A minibinder against a MarR family transcriptional regulator

The binder covered a mixed surface on a MarR family transcriptional regulator from Sphingomonadaceae. An acidic loop lay beside a pair of strands, with a loop rich in charged side chains on one flank and a largely nonpolar patch, at the start of a helix, on the other. All structures and binding effects described here are computed predictions, not measurements.

The target sequence: MQPTIPAPDDKKQTARSYPHPFQGAGHTEARQVPVLLHRARDAMATRMRLIFDPYNLTDPQWRVLRLLSIEDEIDAADLAARAFLLGPSLSRIVRHLSERGLILRRASKEDARRYLHAITPAGMKLVREIVPQFDPLYERIERELGIKDLQRLNATMERLAEILSETP

The starting binder, 87 residues long: SAESAARAAELMAQIIAVLERVVPPGDGRGQERIESARRALEEYRKAVEEGDEELQEFYKGRAARVSRQAAPDSEEVKELIRQLLEQ

The predicted pose of the binder on its target:
């Protein structure tokens, strides 16, 4: 039932499964992208969860709370888009954070059917407590990759997201 | 200090005045953010009267956030926010 993660050395055994030389040159690096993105995201999420779990926050809950600590009084559509959440997922997260007193909703004065989400003083205090705990993780990433490689990685990932978002 | 709090409140009032000038009347979201900045100033003043330094920092921060959102391209608003956050 548990998934098997192949060891890196298992790659040597795949050479015999290609009776012809591989002729699809030009795709080898692109084919790695989905797997490498997943592995990197999973590794990052695992480290970040060690920081969130003591505060009973999930990663999407943290994303919403952190966004509201930077840009306040955001409607549901904007908040969902910026947190990379579908509407129903956002609604559940907002309810959870509201029940904890970390955010609140208020009706817009210009359109009582539209709600704005805002961080509370308790929510901001929690963000201020959590944010510095990411510093050792970010410092390690910067130190071990080097700032120039990190800048390249960020620019490349942003370019990839643009390419994949534009046209079918 | 009392001088710092008075300066912060004056800067918040100046920010609101600039926002009223640069945010179009038809920008419903922008107008709503101006109202939020006004409420933040009122709450800031209450926090000063009550000696609640934590709420002073919170409402000063809210005023900065909503004002930046109301006029993200205004260099005048950006500069006033910088001065505000130094208080």
């Amino acid at each position: 039932m548990q998934p098997t993660i192949p060891a890196p050395d298992d790659k040597k055994q795949t050479a015999r499964s290609y009776p012809h030389p591989f002729q699809g040159a030009g795709h080898t690096e692109a084919r790695q992208v989905p797997v490498l993105l997943h592995r990197a995201r999973d590794a990052m999420a695992t480290r970040m969860r060690l920081i969130f779990d003591p505060y009973n926050l999930t990663d999407p809950q943290w994303r919403v709370l952190r966004l509201l600590s930077i840009e306040d009084e955001i409607d549901a559509a904007d908040l969902a888009a910026r947190a990379f959440l579908l509407g129903p997922s956002l609604s559940r997260i907002v309810r959870h954070l509201s029940e904890r007193g970390l955010i609140l909703r208020r009706a817009s004065k210009e359109d009582a059917r539209r709600y704005l989400h805002a961080i509370t003083p308790a929510g901001m205090k929690l963000v201020r407590e959590i944010v510095p705990q990411f510093d050792p993780l970010y410092e390690r990433i910067e130190r071990e990759l080097g700032i120039k490689d990190l800048q390249r990685l960020n620019a490349t990932m942003e370019r990839l997201a643009e390419i994949l978002s534009e046209t079918p | 200090s009392a001088e710092s709090a008075a300066r912060a409140a004056e800067l918040m009032a100046q920010i609101i005045a600039v926002l009223e000038r640069v945010v179009p009347p038809g920008d419903g979201r922008g107008q709503e953010r101006i109202e939020s900045a006004r409420r933040a100033l009122e709450e800031y003043r209450k926090a000063v009267e009550e000696g609640d330094e934590e709420l002073q920092e919170f409402y000063k921060g809210r005023a900065a956030r909503v004002s930046r959102q109301a006029a993200p391209d205004s260099e005048e608003v950006k500069e006033l926010i910088r001065q505000l956050l130094e208080q």

The binder faced this surface with its second and third helices. Helix 2 met the target around R106, S108 and K109, while helix 3 ran from the acidic loop, E71 to E73, to the patch formed by I119, T120, P121 and M124. Each trial was made on the best design so far, called the template, and was compared with it. Mutations always refer to the binder.

In the first trial, R29H/S36E rendered the binder far less potent in the prediction. In helix 2 of the template, R29 formed salt bridges with target D75 and D78, and S36 hydrogen bonded to target E73 and R106. The variant had no reliable bound pose. Histidine is shorter than arginine and mostly uncharged, and a glutamate at 36 would bring negative charge close to target E73. Either could have done the damage, and the pair was dropped.

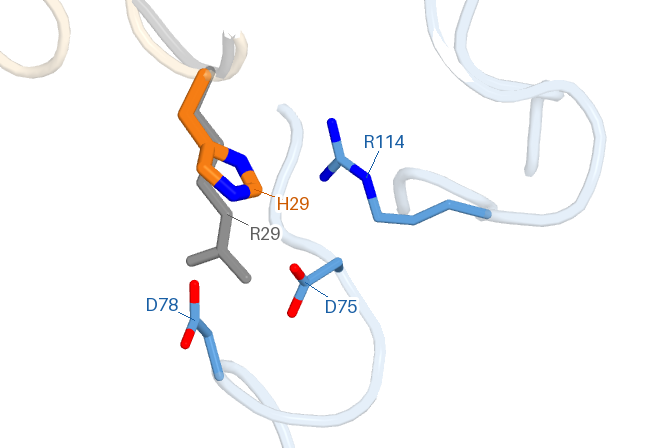
R29H, with the variant laid onto the template's pose near target D75, D78 and R114; the old side chain is gray, the new one orange and the target's residues blue. These views use one predicted model apiece and draw its polar contacts as dashes; a bond that most other predictions lack is treated as absent in the text.

The next trial tested E35K, and the computed verdict was a loss. Binder E35, in helix 2, had formed a salt bridge with target K109. The lysine paired with the neighboring target E110 instead, and binder R39 no longer sat near the like charge of K109. Those changes look harmless, so the contacts do not fully explain the result. E35 stayed.

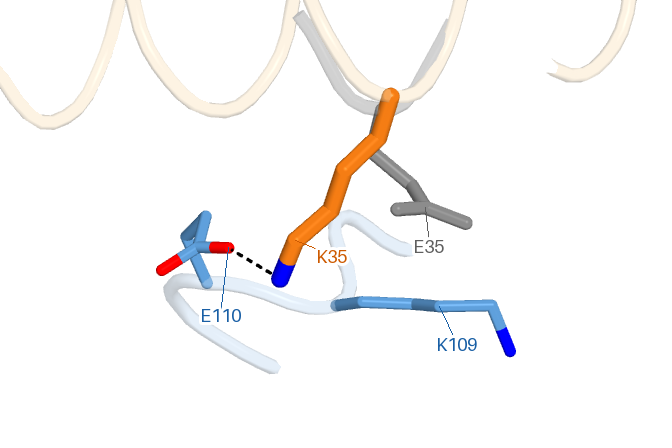
E35K beside target K109 and E110.

Following F58W, the target was predicted to be bound far worse than by the template. Binder F58, in helix 3, packed against target I119, T120, P121 and M124, and with tryptophan the complex could not be modelled with confidence. Tryptophan is also aromatic, but its larger ring system may not have fitted the space.

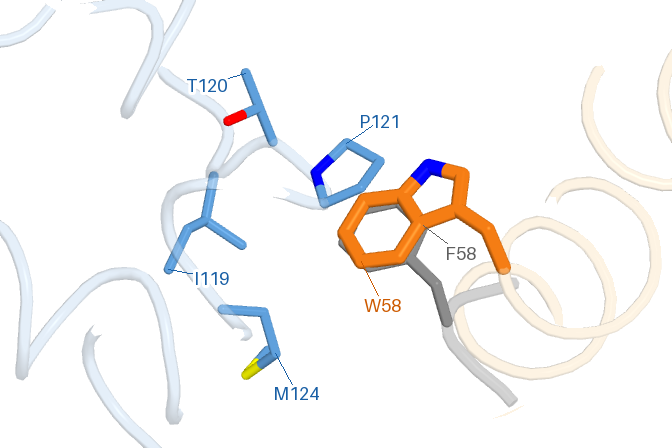
F58W with target I119, T120, P121 and M124.

With F58L, the binder was expected to bind much less tightly. Leucine kept the position nonpolar, yet no dependable pose emerged to replace the packing of F58. Since a larger and a smaller side chain had both fared badly, the patch seemed to need the size and flat shape of phenylalanine as well as its hydrophobicity. F58 was retained.

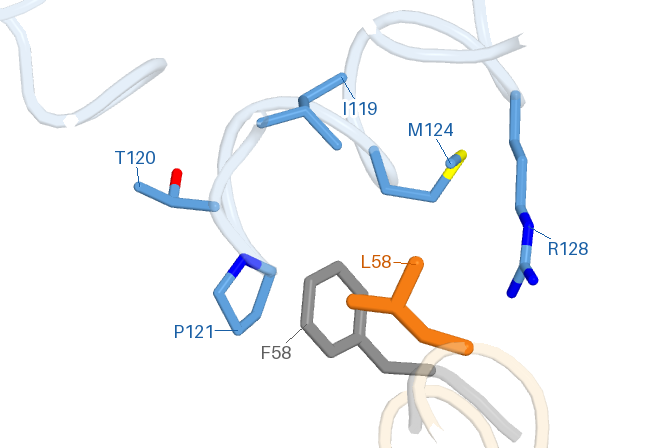
F58L with target I119, T120, P121, M124 and R128.

As the prediction had it, E49R was a gain for binding. Position 49 lies in helix 2, and neither side chain made a lasting contact with the target, so the interface offers no explanation. Reversing a charge can affect a helical bundle's stability or its long-range electrostatics, but both ideas are conjecture here. E49R became part of the template.

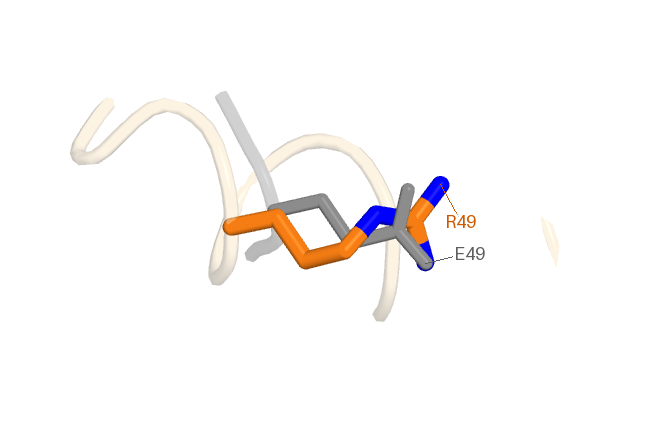
E49R, with no target residue close enough to be drawn.

As long as V66E was included, the binder was predicted to underperform the template by a wide margin. Binder V66, in helix 3, only grazed target D72 and E73, and the variant could not be placed reliably. A glutamate there would face acidic side chains, making repulsion a likely cause. A residue that contributes little contact can still be restricted by its surroundings. The valine stayed.

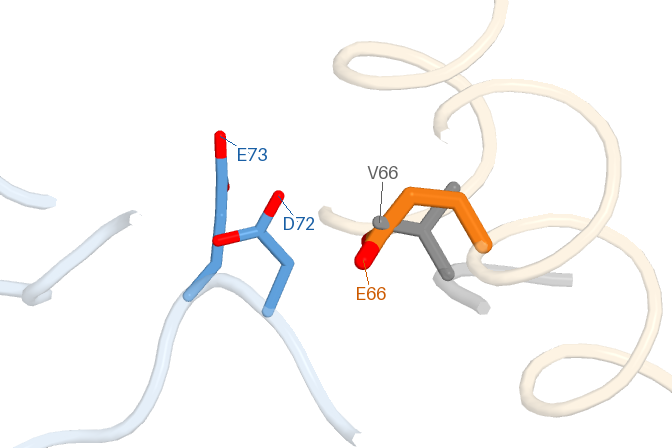
V66E next to target D72 and E73.

R62H left the binder far less potent as modelled. From helix 3, R62 had formed a salt bridge with target D72 and a hydrogen bond to the backbone of target I119. Histidine gave no trustworthy pose. It probably lacked both the reach and the steady positive charge needed to engage the acidic loop, and it was not kept.

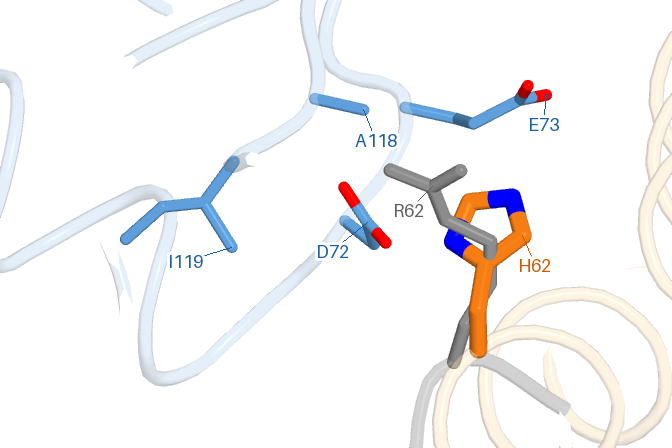
R62H among target D72, E73, A118 and I119.

For R62K, the computed verdict was a gain. Lysine gave up the hydrogen bond to the target's I119 backbone but formed salt bridges with both D72 and E73. Elsewhere, binder Q69 gained packing against target D72, and binder R29 lost its salt bridge with target D75. Read alongside the histidine result, this suggested that a positive charge on a long, flexible side chain mattered more than the backbone hydrogen bond. The template now carried E49R/R62K.

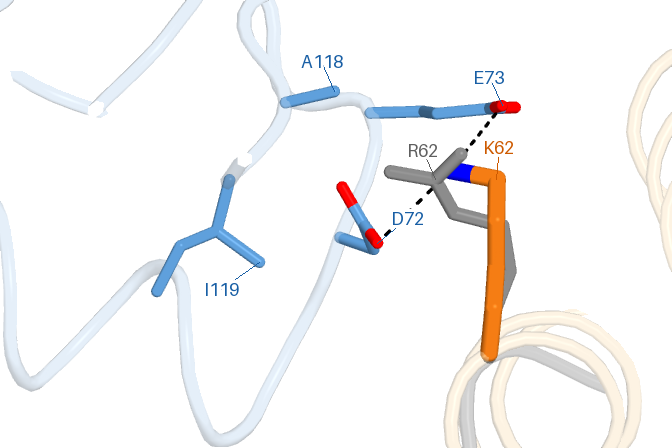
R62K among target D72, E73, A118 and I119.

Following E32S, modelled binding was worse than the template's. Binder E32, in helix 2, had packed against target S108, hydrogen bonded to it, and made further hydrogen bonds to the backbone of K109 and E110. Serine held none of these contacts, and the return of the salt bridge between binder R29 and target D75 did not make up the difference. A carboxylate is well suited to accepting hydrogen bonds from a loop's backbone, and serine was presumably too short to get there. E32 remained.

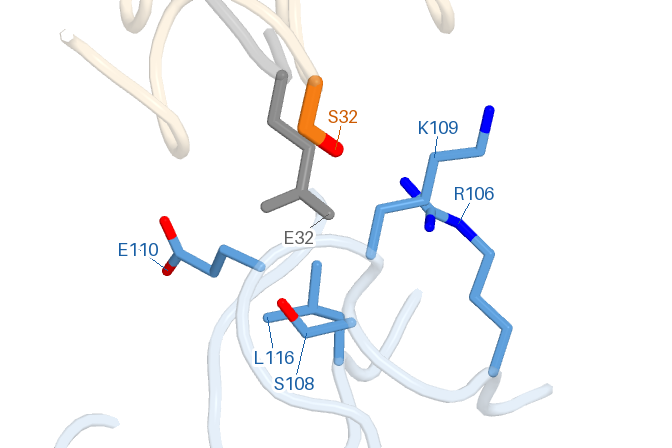
E32S near target R106, S108, K109, E110 and L116.

With K62F, the binder was expected to bind far less tightly. The salt bridges from binder K62 to target D72 and E73 could not be made by a neutral ring, and the variant's pose was too uncertain to read. This fitted the earlier inference, since lysine and arginine had been accommodated at 62 while histidine and phenylalanine had not. K62 was kept.

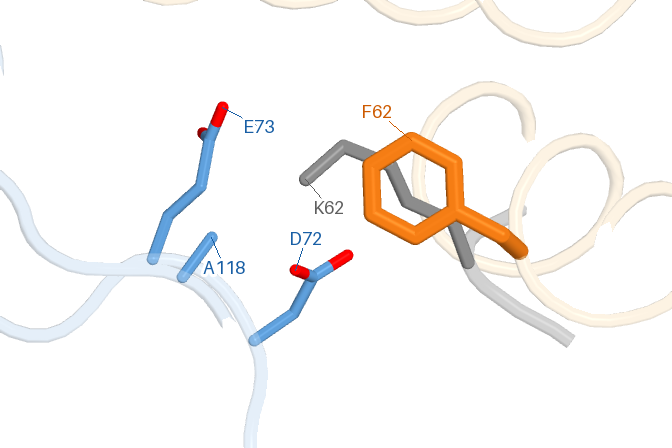
K62F beside target D72, E73 and A118.

Judging by the prediction, E57Q was a non-event for binding. Binder E57, in helix 3, made only glancing contact with target R128, and glutamine had no consistent partner on the target. Opposite charges at the rim of an interface are often well solvated, which may be why removing this one mattered so little. The template was unchanged.

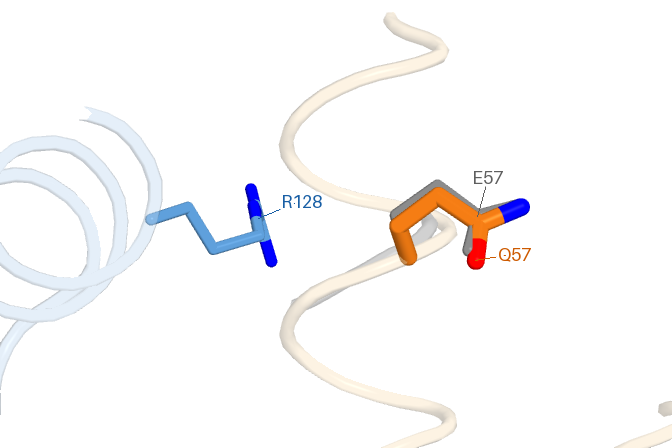
E57Q near target R128.

As long as it carried R29Y/Q69L, the binder was predicted to fall far short of the template. In this template, binder R29 hydrogen bonded to the backbone of target E73 and packed on L116, though it lay near the like charge of R114. Binder Q69, in helix 3, packed against target E71 and D72 and hydrogen bonded to the D72 backbone. The variant yielded no credible pose. Leucine cannot make that hydrogen bond, and tyrosine has a very different shape from arginine, but the blame could not be divided between them. Neither was adopted.

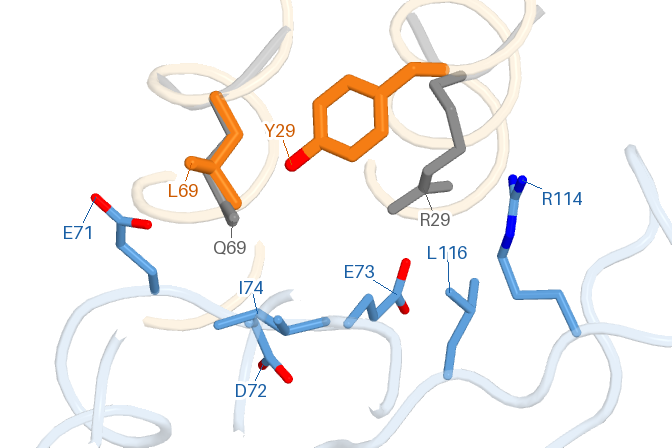
R29Y/Q69L, with the variant laid onto the template's pose near target E71, D72, E73, I74, R114 and L116.

E54I made the binder far less potent in the calculation. Binder E54, in helix 3, had formed a salt bridge with target K125, next to the nonpolar patch. Isoleucine made no stable contact in its place, although binder R29 again paired with target D75. The salt bridge may have secured this end of the interface, and a beta-branched residue is also less favorable in a helix, which could have added to the large loss. E54 stayed.

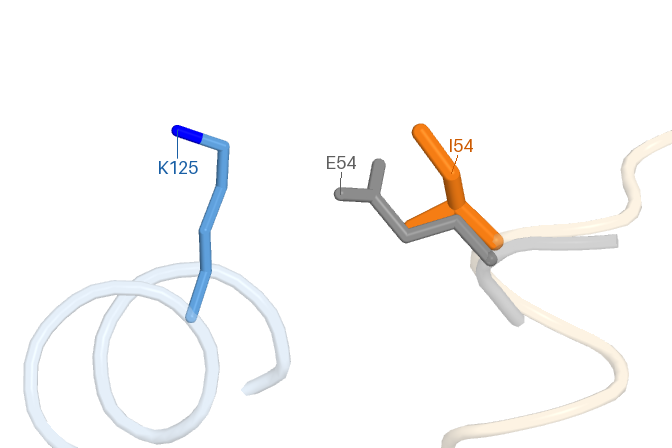
E54I beside target K125.

The computed verdict on R39E/A63L was a gain. Binder R39, in helix 2, had sat close to the positive charges of target R106 and K109, and glutamate turned that likely repulsion into salt bridges with both. Position 63, in helix 3, had no persistent target contact as either alanine or leucine. The charge reversal offered the more visible explanation, but an effect of leucine within the binder could not be excluded. Both mutations joined the template.

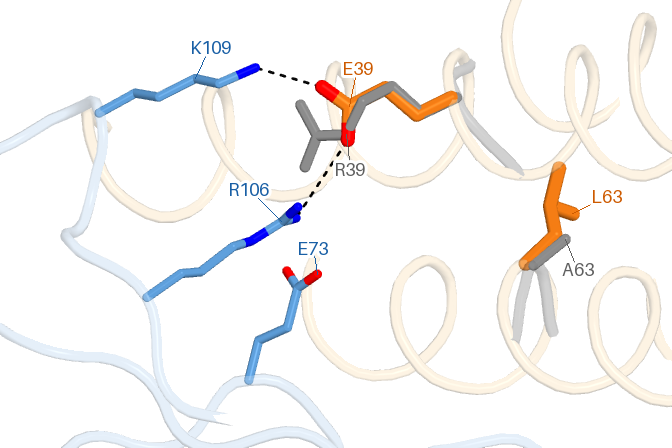
R39E/A63L with target E73, R106 and K109.

Following E39L, the target was predicted to be bound about as well as by the template. Leucine lost the salt bridges from binder E39 to target R106 and K109 and made no regular contact of its own. Those salt bridges therefore seemed to add little. The previous gain may have come from removing the arginine, from A63L, or from both. The template kept E39.

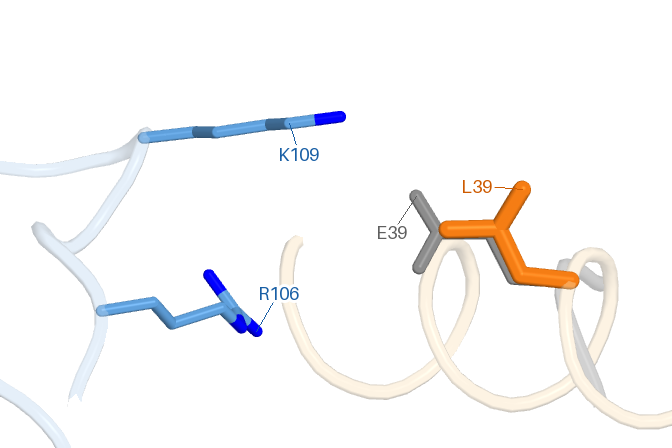
E39L near target R106 and K109.

The best design overall was R39E/E49R/R62K/A63L. It was predicted to bind far better than the starting binder, and its interface was modelled with confidence.

Its sequence: SAESAARAAELMAQIIAVLERVVPPGDGRGQERIESAREALEEYRKAVREGDEELQEFYKGKLARVSRQAAPDSEEVKELIRQLLEQ

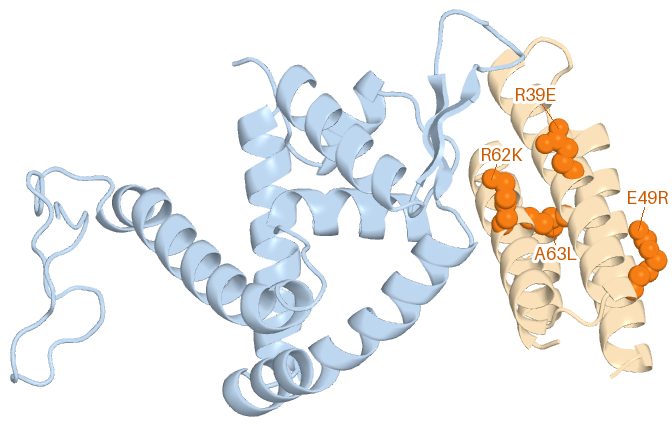
The whole final complex, with the target pale blue, the binder pale orange and the side chains that differ from the start shown as orange spheres.

For this target, the predictions favor an interface carried by binder positions 58, 62, 54 and 32. They favor phenylalanine at 58 against target I119 to M124, over either tryptophan or leucine. They favor a long positive side chain at 62, lysine ahead of arginine, facing target D72 and E73. Glutamate is preferred at 54 to pair with target K125, and at 32 to hold the target's S108 to E110 loop. Binder R29, S36, L55, R65 and Q69 supply further contacts, though none was tested alone. Positions 39 and 57 look more tolerant, and R49 and L63 belong to the favored design without any steady target contact. The predictions argue against an acid at 66, a ring at 62, lysine at 35, serine at 32 and isoleucine at 54, and, less certainly, against a positive charge at 39 beside target R106 and K109.